Interviewer: The starting design is a nanobody against methylated-DNA-protein-cysteine S-methyltransferase from Actinomycetes.

The target sequence is: MTDTLETPSTPSTSTPGTSTPKDGVGLWTTVSTPDGAFTVVADTDGIILASGWTDTPEYLVALVHRDLRPHDLRGPAELGRTPELTTITEAVEAYYADDFGPAAAQPVVQRSGPFIEKAWAALRGVTAGTAVTYTELAERAGEPAAIRAAASACARNAAALFVPCHRVLRRDGSLGGFRYGLDIKRSLLDRETPDQEVPLPDAG

The nanobody sequence is: EVQLVESGGGLVQPGRSLTLSCAASGFLIIIYAMGWYRQAPGKQRELVAAIQYDEIKYADSVKGRFTISRDNAKNSIYLQMNSLRPEDTALYYCAAKNKRRGTQYWGQGTQVTVSS

The two are predicted to dock like this:
């Protein structure tokens, strides 16, 4: 009797209320954006597992922690319209229409060690139009000295855009790194910079 | 309430140094294109130095003498001006630019006068 081997192929009621839909199935779709194709992978509850500027969902699945990783990908040809993906794709479209709230609100699940998970949670609090340094991220994640681990959290982030590691810069204000290239990091940051009317200086 | 406040201007002799400061409030400078501009009497306002991310740019007339820097913790930029010349006399402005849209914030300026 093994509760870790998933029970759907055996006579069992060991899985409360489910027969393993979350552990096996990833829903994916691709959205065309000004930064290129953007792909999202979510579970059947619509919780984002991975996302990024690629047209290759398998690349994203490889970034997902093995305990969350789907084995069966269902994309646009299989799904038609699903409410789980519609909310996410509308959030991406809203982002590129300069409405950053919907993307910030999307549910995400990622797994790693305790510090990296705290860093990802802290990243969710870095709003569009702001940025933090790697040092500040480490501090917000509860370990001010762990700057290299904060950089690792950014590098290991599977859910780009929704966990906004692009908003992390080096202390001197330089870009640092970004999985999808510095051109895209710059594009996202420039898009998020507030577009407000500039007060003119007084003449005197 | 966006504000840029310059300080550090004054009267100095040729060959001396000054440091200008610009403190920003109402926005975070780390993602803006920040810059120093100057306007001498009878001349148009010109770029002196700019910084954004990894990119720094200087006007040819100040290269090697002036240094722009950024302190994100104090939400401020600085202009270290060495080997000052009478032609550096101008009203110096701090600016923050939205590179995508061209929207700009400007300070009121600080006067630098280089004279015997």
């Amino acid at each position: 009797m093994t509760d870790t081997l998933e029970t759907p192929s055996t006579p069992s009621t060991s899985t409360p209320g489910t027969s393993t839909p979350k552990d096996g199935v990833g829903l994916w779709t691709t959205v065309s954006t000004p930064d290129g194709a953007f792909t999202v992978v979510a579970d059947t509850d619509g919780i984002i597992l991975a996302s990024g500027w690629t047209d290759t969902p398998e690349y994203l699945v490889a970034l997902v922690h093995r305990d969350l990783r789907p084995h069966d990908l269902r994309g646009p040809a299989e799904l038609g319209r699903t409410p789980e993906l519609t909310t996410i794709t509308e959030a991406v479209e809203a982002y590129y229409a300069d409405d950053f709230g919907p993307a910030a609100a999307q549910p995400v699940v990622q797994r790693s060690g305790p510090f990296i998970e705290k860093a990802w949670a802290a990243l969710r609090g870095v709003t569009a139009g702001t940025a933090v340094t790697y040092t500040e991220l480490a501090e917000r994640a509860g370990e001010p000295a762990a700057i290299r681990a904060a950089a690792s959290a950014c590098a290991r982030n599977a859910a780009a855009l929704f966990v906004p590691c692009h908003r992390v810069l080096r202390r001197d204000g330089s870009l640092g790194g970004f999985r999808y290239g510095l051109d895209i990091k710059r594009s996202l940051l420039d898009r998020e910079t507030p577009d407000q009317e500039v007060p003119l200086p007084d003449a005197g | 309430e966006v504000q840029l406040v310059e300080s550090g201007g004054g009267l100095v002799q040729p060959g001396r140094s000054l440091t200008l400061s610009c403190a920003a409030s109402g926005f975070l400078i780390i993602i803006y294109a920040m810059g120093w501009y100057r306007q001498a009497p009878g001349k148009q306002r010109e770029l002196v130095a700019a910084i954004q991310y990894d990119e720094i740019k200087y006007a040819d007339s100040v290269k090697g003498r002036f240094t722009i820097s950024r302190d994100n913790a104090k939400n401020s930029i600085y202009l270290q001006m060495n080997s000052l010349r009478p032609e550096d006399t101008a009203l110096y402005y701090c600016a923050a630019k939205n590179k995508r849209r061209g929207t700009q914030y400007w300070g009121q300026g600080t006067q630098v006068t280089v004279s015997s």

How does it sit?

Designer: All structures and binding effects here are computed, not measured. Numbering is sequential along each chain, rather than by an antibody scheme. CDR1 lies against target G129, T130, L169 and T193. In CDR2, binder Y53 meets target L175 and the helix bearing R186, L189 and D190. CDR3 follows the target loop from T193 to Q196 and reaches target D98.

Interviewer: In CDR1, I31 rests against target G129 and T193. With I31L, would the complex be more or less stable?

Designer: More stable, by prediction, so this becomes the running best. Leucine keeps target G129 and trades T193 for T130. Branching farther from the backbone may suit this loop surface.

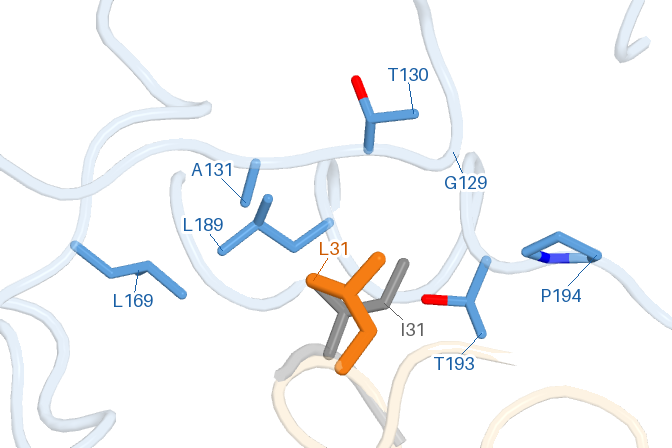
Binder I31L near target G129, T130 and T193, with the old side chain gray, the new one orange and target residues blue. Dashes in these pictures mark polar contacts in a single prediction; the text goes by what most predictions agree on, which may be fewer bonds.

Interviewer: Binder I30 touches target L169 and G173, while binder Y32 meets target T193 and hydrogen-bonds to the P194 backbone. Would I30F with Y32Q loosen the hold?

Designer: Yes, the predicted hold loosens greatly. No reliable pose emerges, so contacts cannot explain the loss, and neither mutation can be singled out.

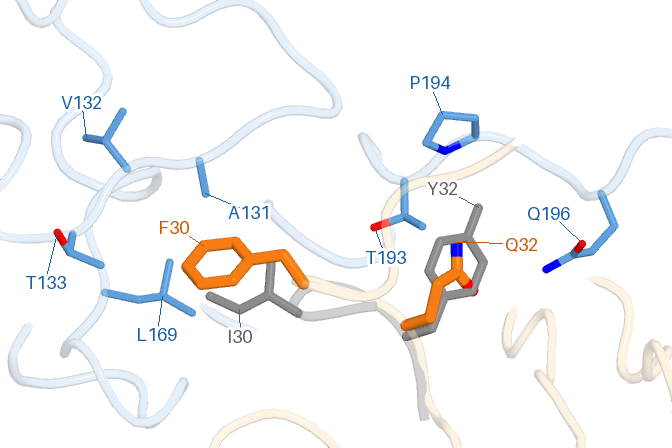
Binder I30F and Y32Q near target L169, T193 and P194.

Interviewer: Characterise the effect of I30N alone, replacing that isoleucine against target L169 and G173.

Designer: Very favourable: predicted binding improves greatly, and I30N is carried forward. Asparagine only grazes target A131 and L169. Binder L31 gains target L189, while framework N72 loses its bond to the target R171 backbone. A polar residue that leaves target G173 alone may let CDR1 settle better.

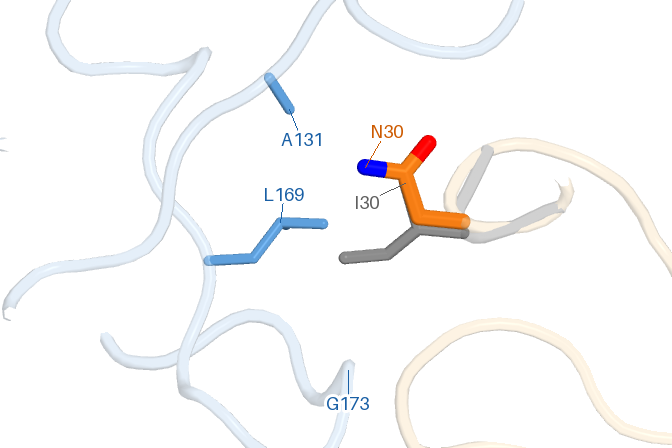
Binder I30N near target A131, L169 and G173.

Interviewer: Beside the lightly engaged N30, binder L31 now contacts target G129, T130, L189 and T193. Is N30I with L31M harmful or helpful?

Designer: Very harmful, the predictions suggest. Isoleucine returns to target L169 and G173, while methionine loses target T130 but adds a backbone hydrogen bond to T193. Undoing I30N could account for the drop, so methionine's share is unclear.

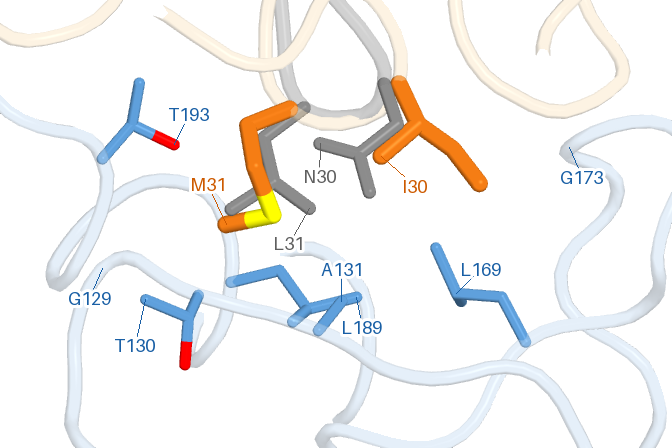
Binder N30I and L31M near target T130, L169, G173 and T193.

Interviewer: In CDR2, D54 lies against target S174 and hydrogen-bonds to the L175 backbone. Would the D54L variant be expected to bind less well than the running best?

Designer: Yes, much weaker binding is predicted, with no dependable pose. Leucine's side chain cannot accept that hydrogen bond, which probably helps anchor CDR2.

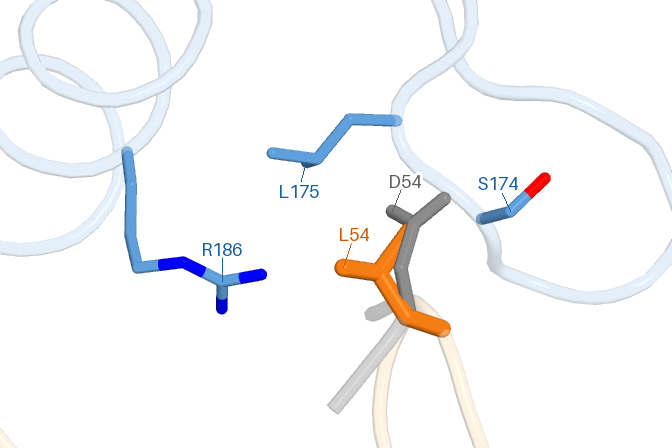
Binder D54L near target S174, L175 and R186.

Interviewer: Q52 in CDR2 hydrogen-bonds to target D190. R100 in CDR3 forms a salt bridge with target D98 and touches D190 and the like-charged R191. Would Q52Y with R100Y make the complex more or less stable?

Designer: Far less stable, as modelled. Binder Y52 still bonds to target D190 and touches R186, and binder Y100 bonds to target D98 and R191. However, the salt bridge goes, and binder L31 loses target L189. Those losses may outweigh the new contacts, though neither mutation is isolated.

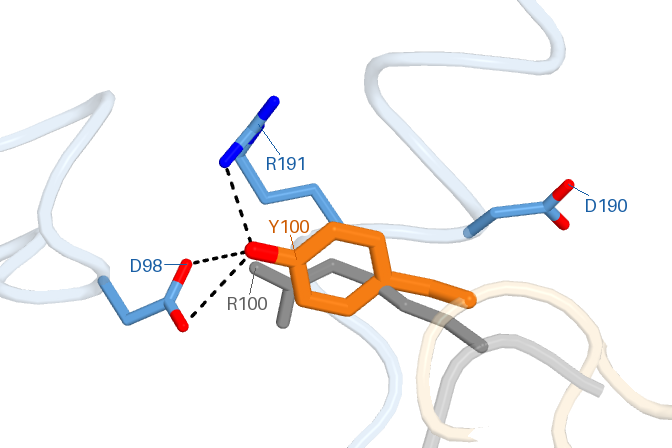
Binder R100Y near target D98, D190 and R191.

Interviewer: Binder N30 just brushes target A131 and L169. Would you expect N30V to loosen the hold?

Designer: Yes, it is predicted to loosen. Like isoleucine, valine presses on target L169 and G173. Binder N72 regains the target R171 backbone, and binder L31 loses target L189. Closer packing at one position seems to cost its neighbour a better fit.

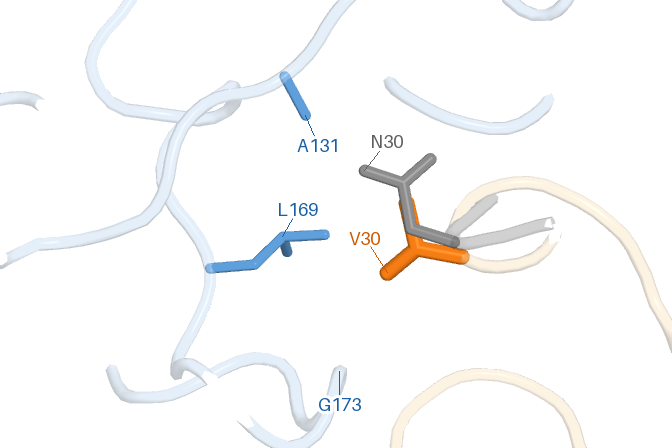
Binder N30V near target A131, L169 and G173.

Interviewer: Binder Y53 nestles against target L169, L175, R186 and L189 and hydrogen-bonds to D190. Characterise Y53Q together with N30I, at that lightly touching CDR1 position.

Designer: Very unfavourable: computed binding suffers badly, and the placement is uncertain. Glutamine probably cannot replace the ring's broad surface, but N30I also reverses an earlier gain.

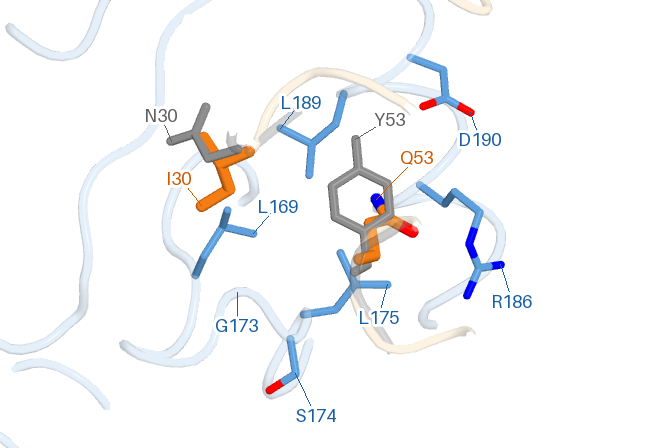
Binder Y53Q and N30I, laid onto the earlier design's pose, near target L169, L175, L189 and D190.

Interviewer: In CDR3, N98 hydrogen-bonds to the target backbone at T193 and P194. Is N98D harmful or helpful?

Designer: Apparently very harmful to predicted binding, and no convincing pose remains. Asparagine can donate hydrogen bonds to backbone carbonyls, whereas aspartate's side chain cannot. Its charge may also be unwelcome near target D195.

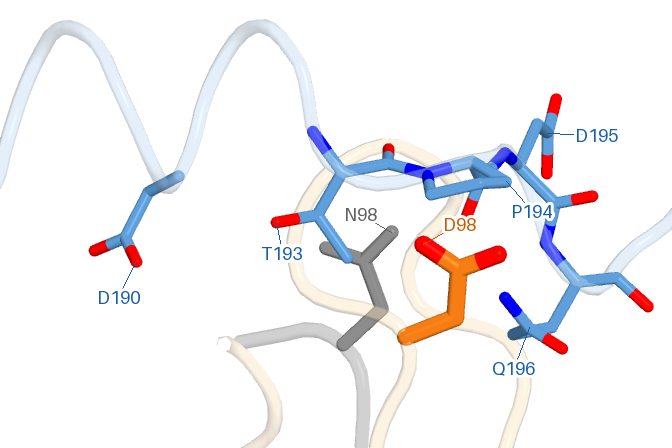
Binder N98D, laid onto the earlier design's pose, near target T193, P194 and D195.

Interviewer: Binder L31 sits among target G129, T130, L189 and T193, and binder Y32 touches target T193 and bonds to Q196. Is the variant with L31D and Y32I expected to bind less well than the running best?

Designer: Yes, far weaker binding is predicted, without a trustworthy pose. Burying a charge beside target L189 could be costly, as could losing tyrosine's ring and hydroxyl.

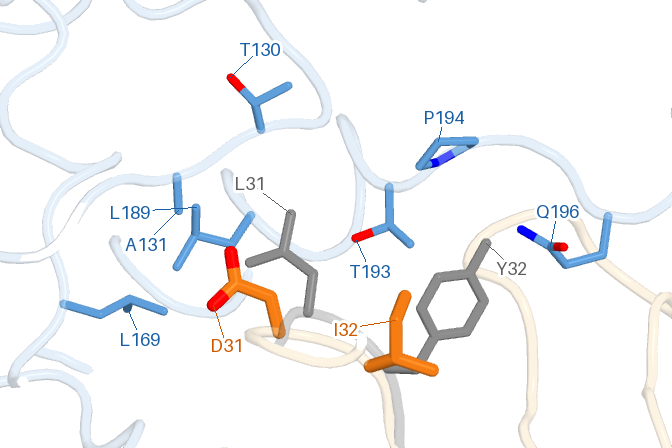
Binder L31D and Y32I, laid onto the earlier design's pose, near target L189, T193 and Q196.

Interviewer: Suppose L31D, at that same patch, comes with R100Y, replacing the arginine paired with target D98. More stable or less?

Designer: Much less stable in the prediction, again with no clear placement. Each mutation has now appeared in two poor variants, but always with a partner, so their separate costs are unknown.

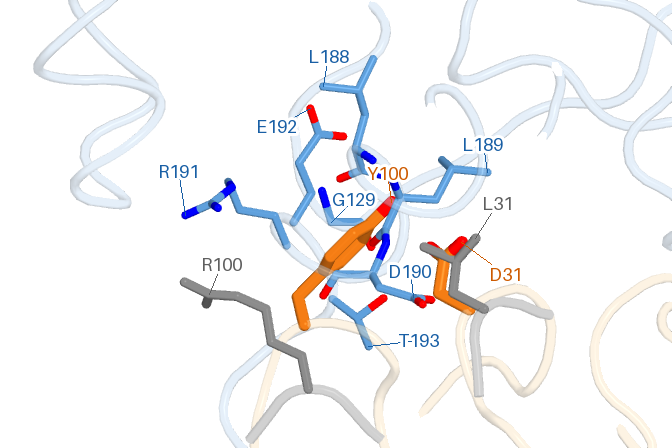
Binder L31D and R100Y, laid onto the earlier design's pose, near target G129, L189, D190 and R191.

Interviewer: L28 in CDR1 now has no lasting target contact, and binder Q52 bonds to target D190. Would L28Q with Q52K loosen the hold?

Designer: Yes, the modelled hold loosens sharply. Binder Q28 bonds to the target A131 backbone and binder K52 forms a salt bridge with target D190, but the pose shifts and binder L31 loses target L189. The new pairings may come at the expense of the overall fit.

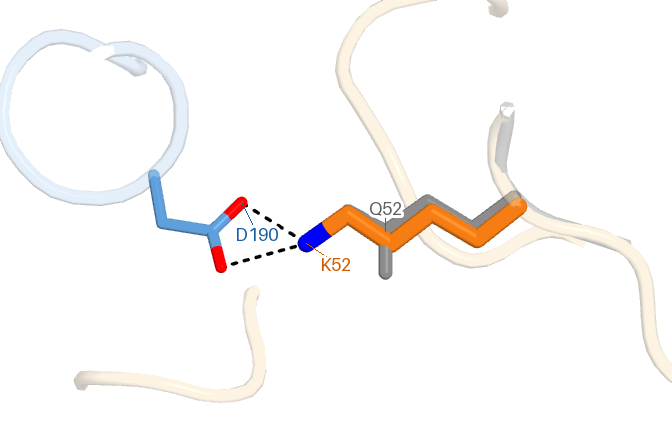
Binder Q52K near target D190.

Interviewer: In CDR2, Y53 spans target L169, L175 and the helix, while E55 skims target R186. Characterise Y53S with E55N.

Designer: Strongly unfavourable for predicted binding, with no settled pose. Serine would probably leave a gap where the ring sits, and removing a negative charge near target R186 may contribute.

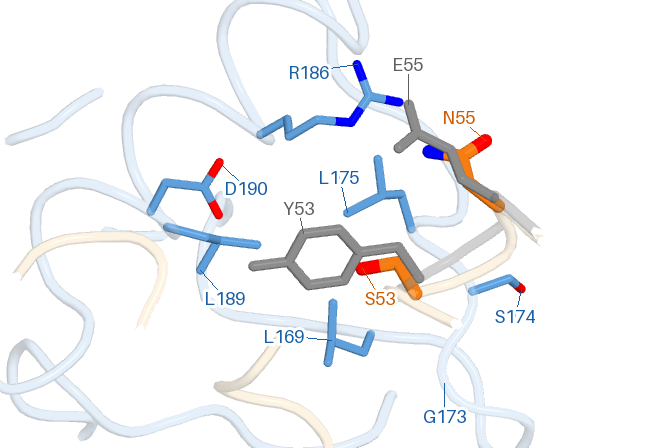
Binder Y53S and E55N, laid onto the earlier design's pose, near target L175, R186, L189 and D190.

Interviewer: Is Q52L, replacing the glutamine bonded to target D190, harmful or helpful?

Designer: Neither, apparently: predicted binding is about the same, and the running best keeps glutamine. Leucine hardly reaches target D190, but binder K99 now touches it, and binder W106 meets target L200. The hydrogen bond seems dispensable, or those contacts compensate.

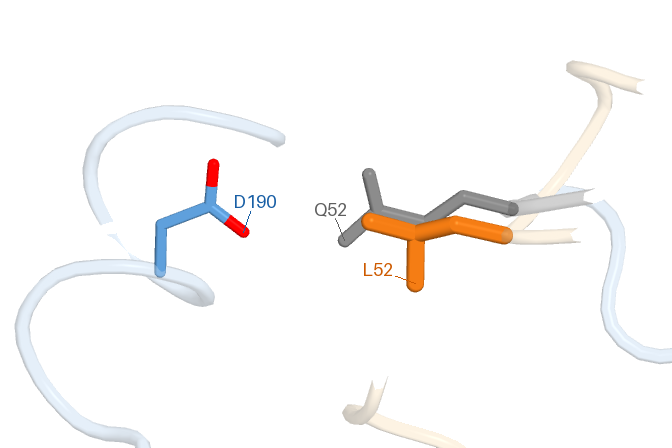
Binder Q52L near target D190.

Interviewer: Neither L28 in CDR1 nor K99 in CDR3 touches the target consistently. Is the variant with L28Q and K99V predicted to bind less well than the running best?

Designer: No, better binding is predicted, and both mutations join the running best. Binder Q28 still has no regular partner, V99 grazes target D190, and binder Y105 gains a hydrogen bond to target D195. The benefit may be indirect, through loop shape, and cannot be assigned to either mutation.

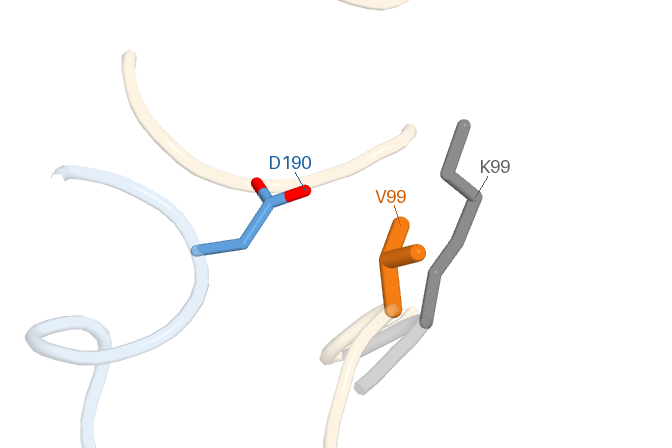
Binder K99V near target D190.

Interviewer: In CDR3, T103 touches and hydrogen-bonds to target D195. Would T103E make the complex more or less stable?

Designer: Less stable, as computed. Glutamate puts a negative charge beside target D195, and binder Y105 also loses its bond there. Repulsion is the likely cause, although binder R101 gains a salt bridge to that aspartate.

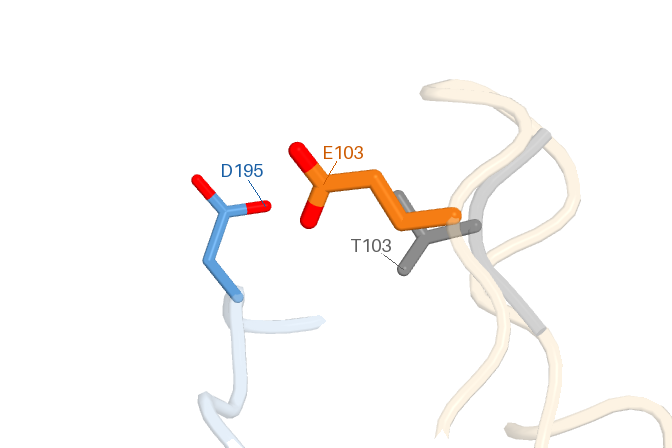
Binder T103E near target D195.

Interviewer: Binder N30 now bonds to the target A131 backbone and rests on L169. Would you expect N30I to loosen the hold in this setting?

Designer: Yes, a looser hold is predicted. Isoleucine contacts target L169 and G173, and binder Y53 and N72 gain hydrogen bonds. Yet binder L31 loses target G129 and L189, and binder Y53 loses target L169. Again, the neighbours' packing seems to pay for it.

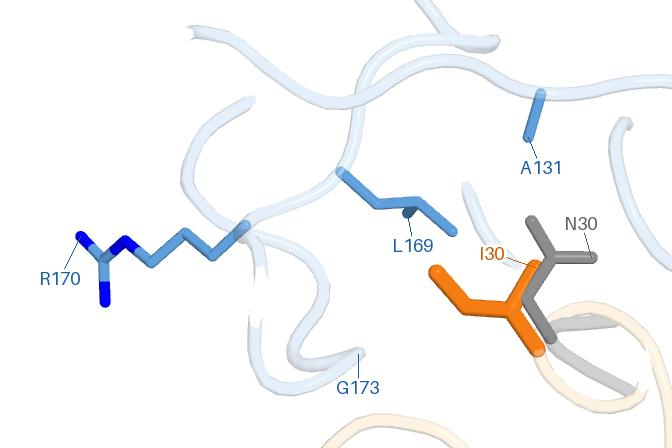
Binder N30I near target A131, L169 and G173.

Interviewer: Which design comes out best overall?

Designer: The one carrying L28Q, I30N, I31L and K99V. It is predicted to bind far better than the start, with a confidently modelled interface.

Its sequence is: EVQLVESGGGLVQPGRSLTLSCAASGFQINLYAMGWYRQAPGKQRELVAAIQYDEIKYADSVKGRFTISRDNAKNSIYLQMNSLRPEDTALYYCAAKNVRRGTQYWGQGTQVTVSS

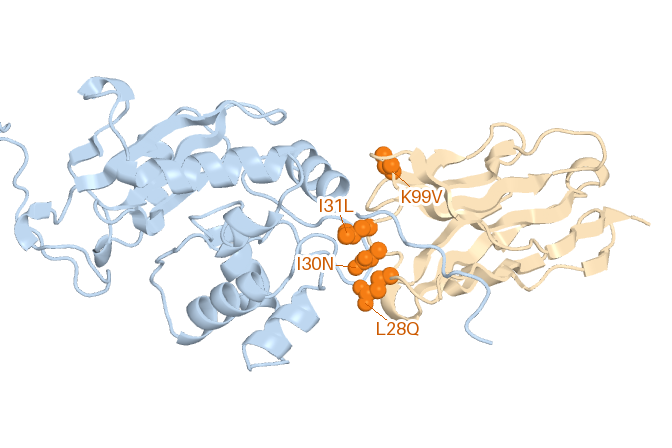
The whole final complex, with the target pale blue, the binder pale orange and side chains that differ from the start as orange spheres.

Interviewer: What does this target want from a binder?

Designer: In CDR1, the predictions favour asparagine at 30, beside target A131 and L169, and leucine at 31, reaching target L189. In CDR2, they favour aspartate at 54 for the target L175 backbone. In CDR3, they favour neutral hydrogen-bond donors: N98 for the target backbone at T193 and P194, and binder T103 for target D195.

Paired mutations suggest, less firmly, keeping the binder's aromatic Y32 and Y53, its Q28 and V99 together, and its R100 opposite target D98. Binder position 52 accepts glutamine or leucine.

The predictions argue against isoleucine or valine at binder position 30, leucine at 54, and negative charge at 98, 103 and possibly 31. They favour preserving the surrounding fit over adding a hydrogen bond or salt bridge that disturbs it.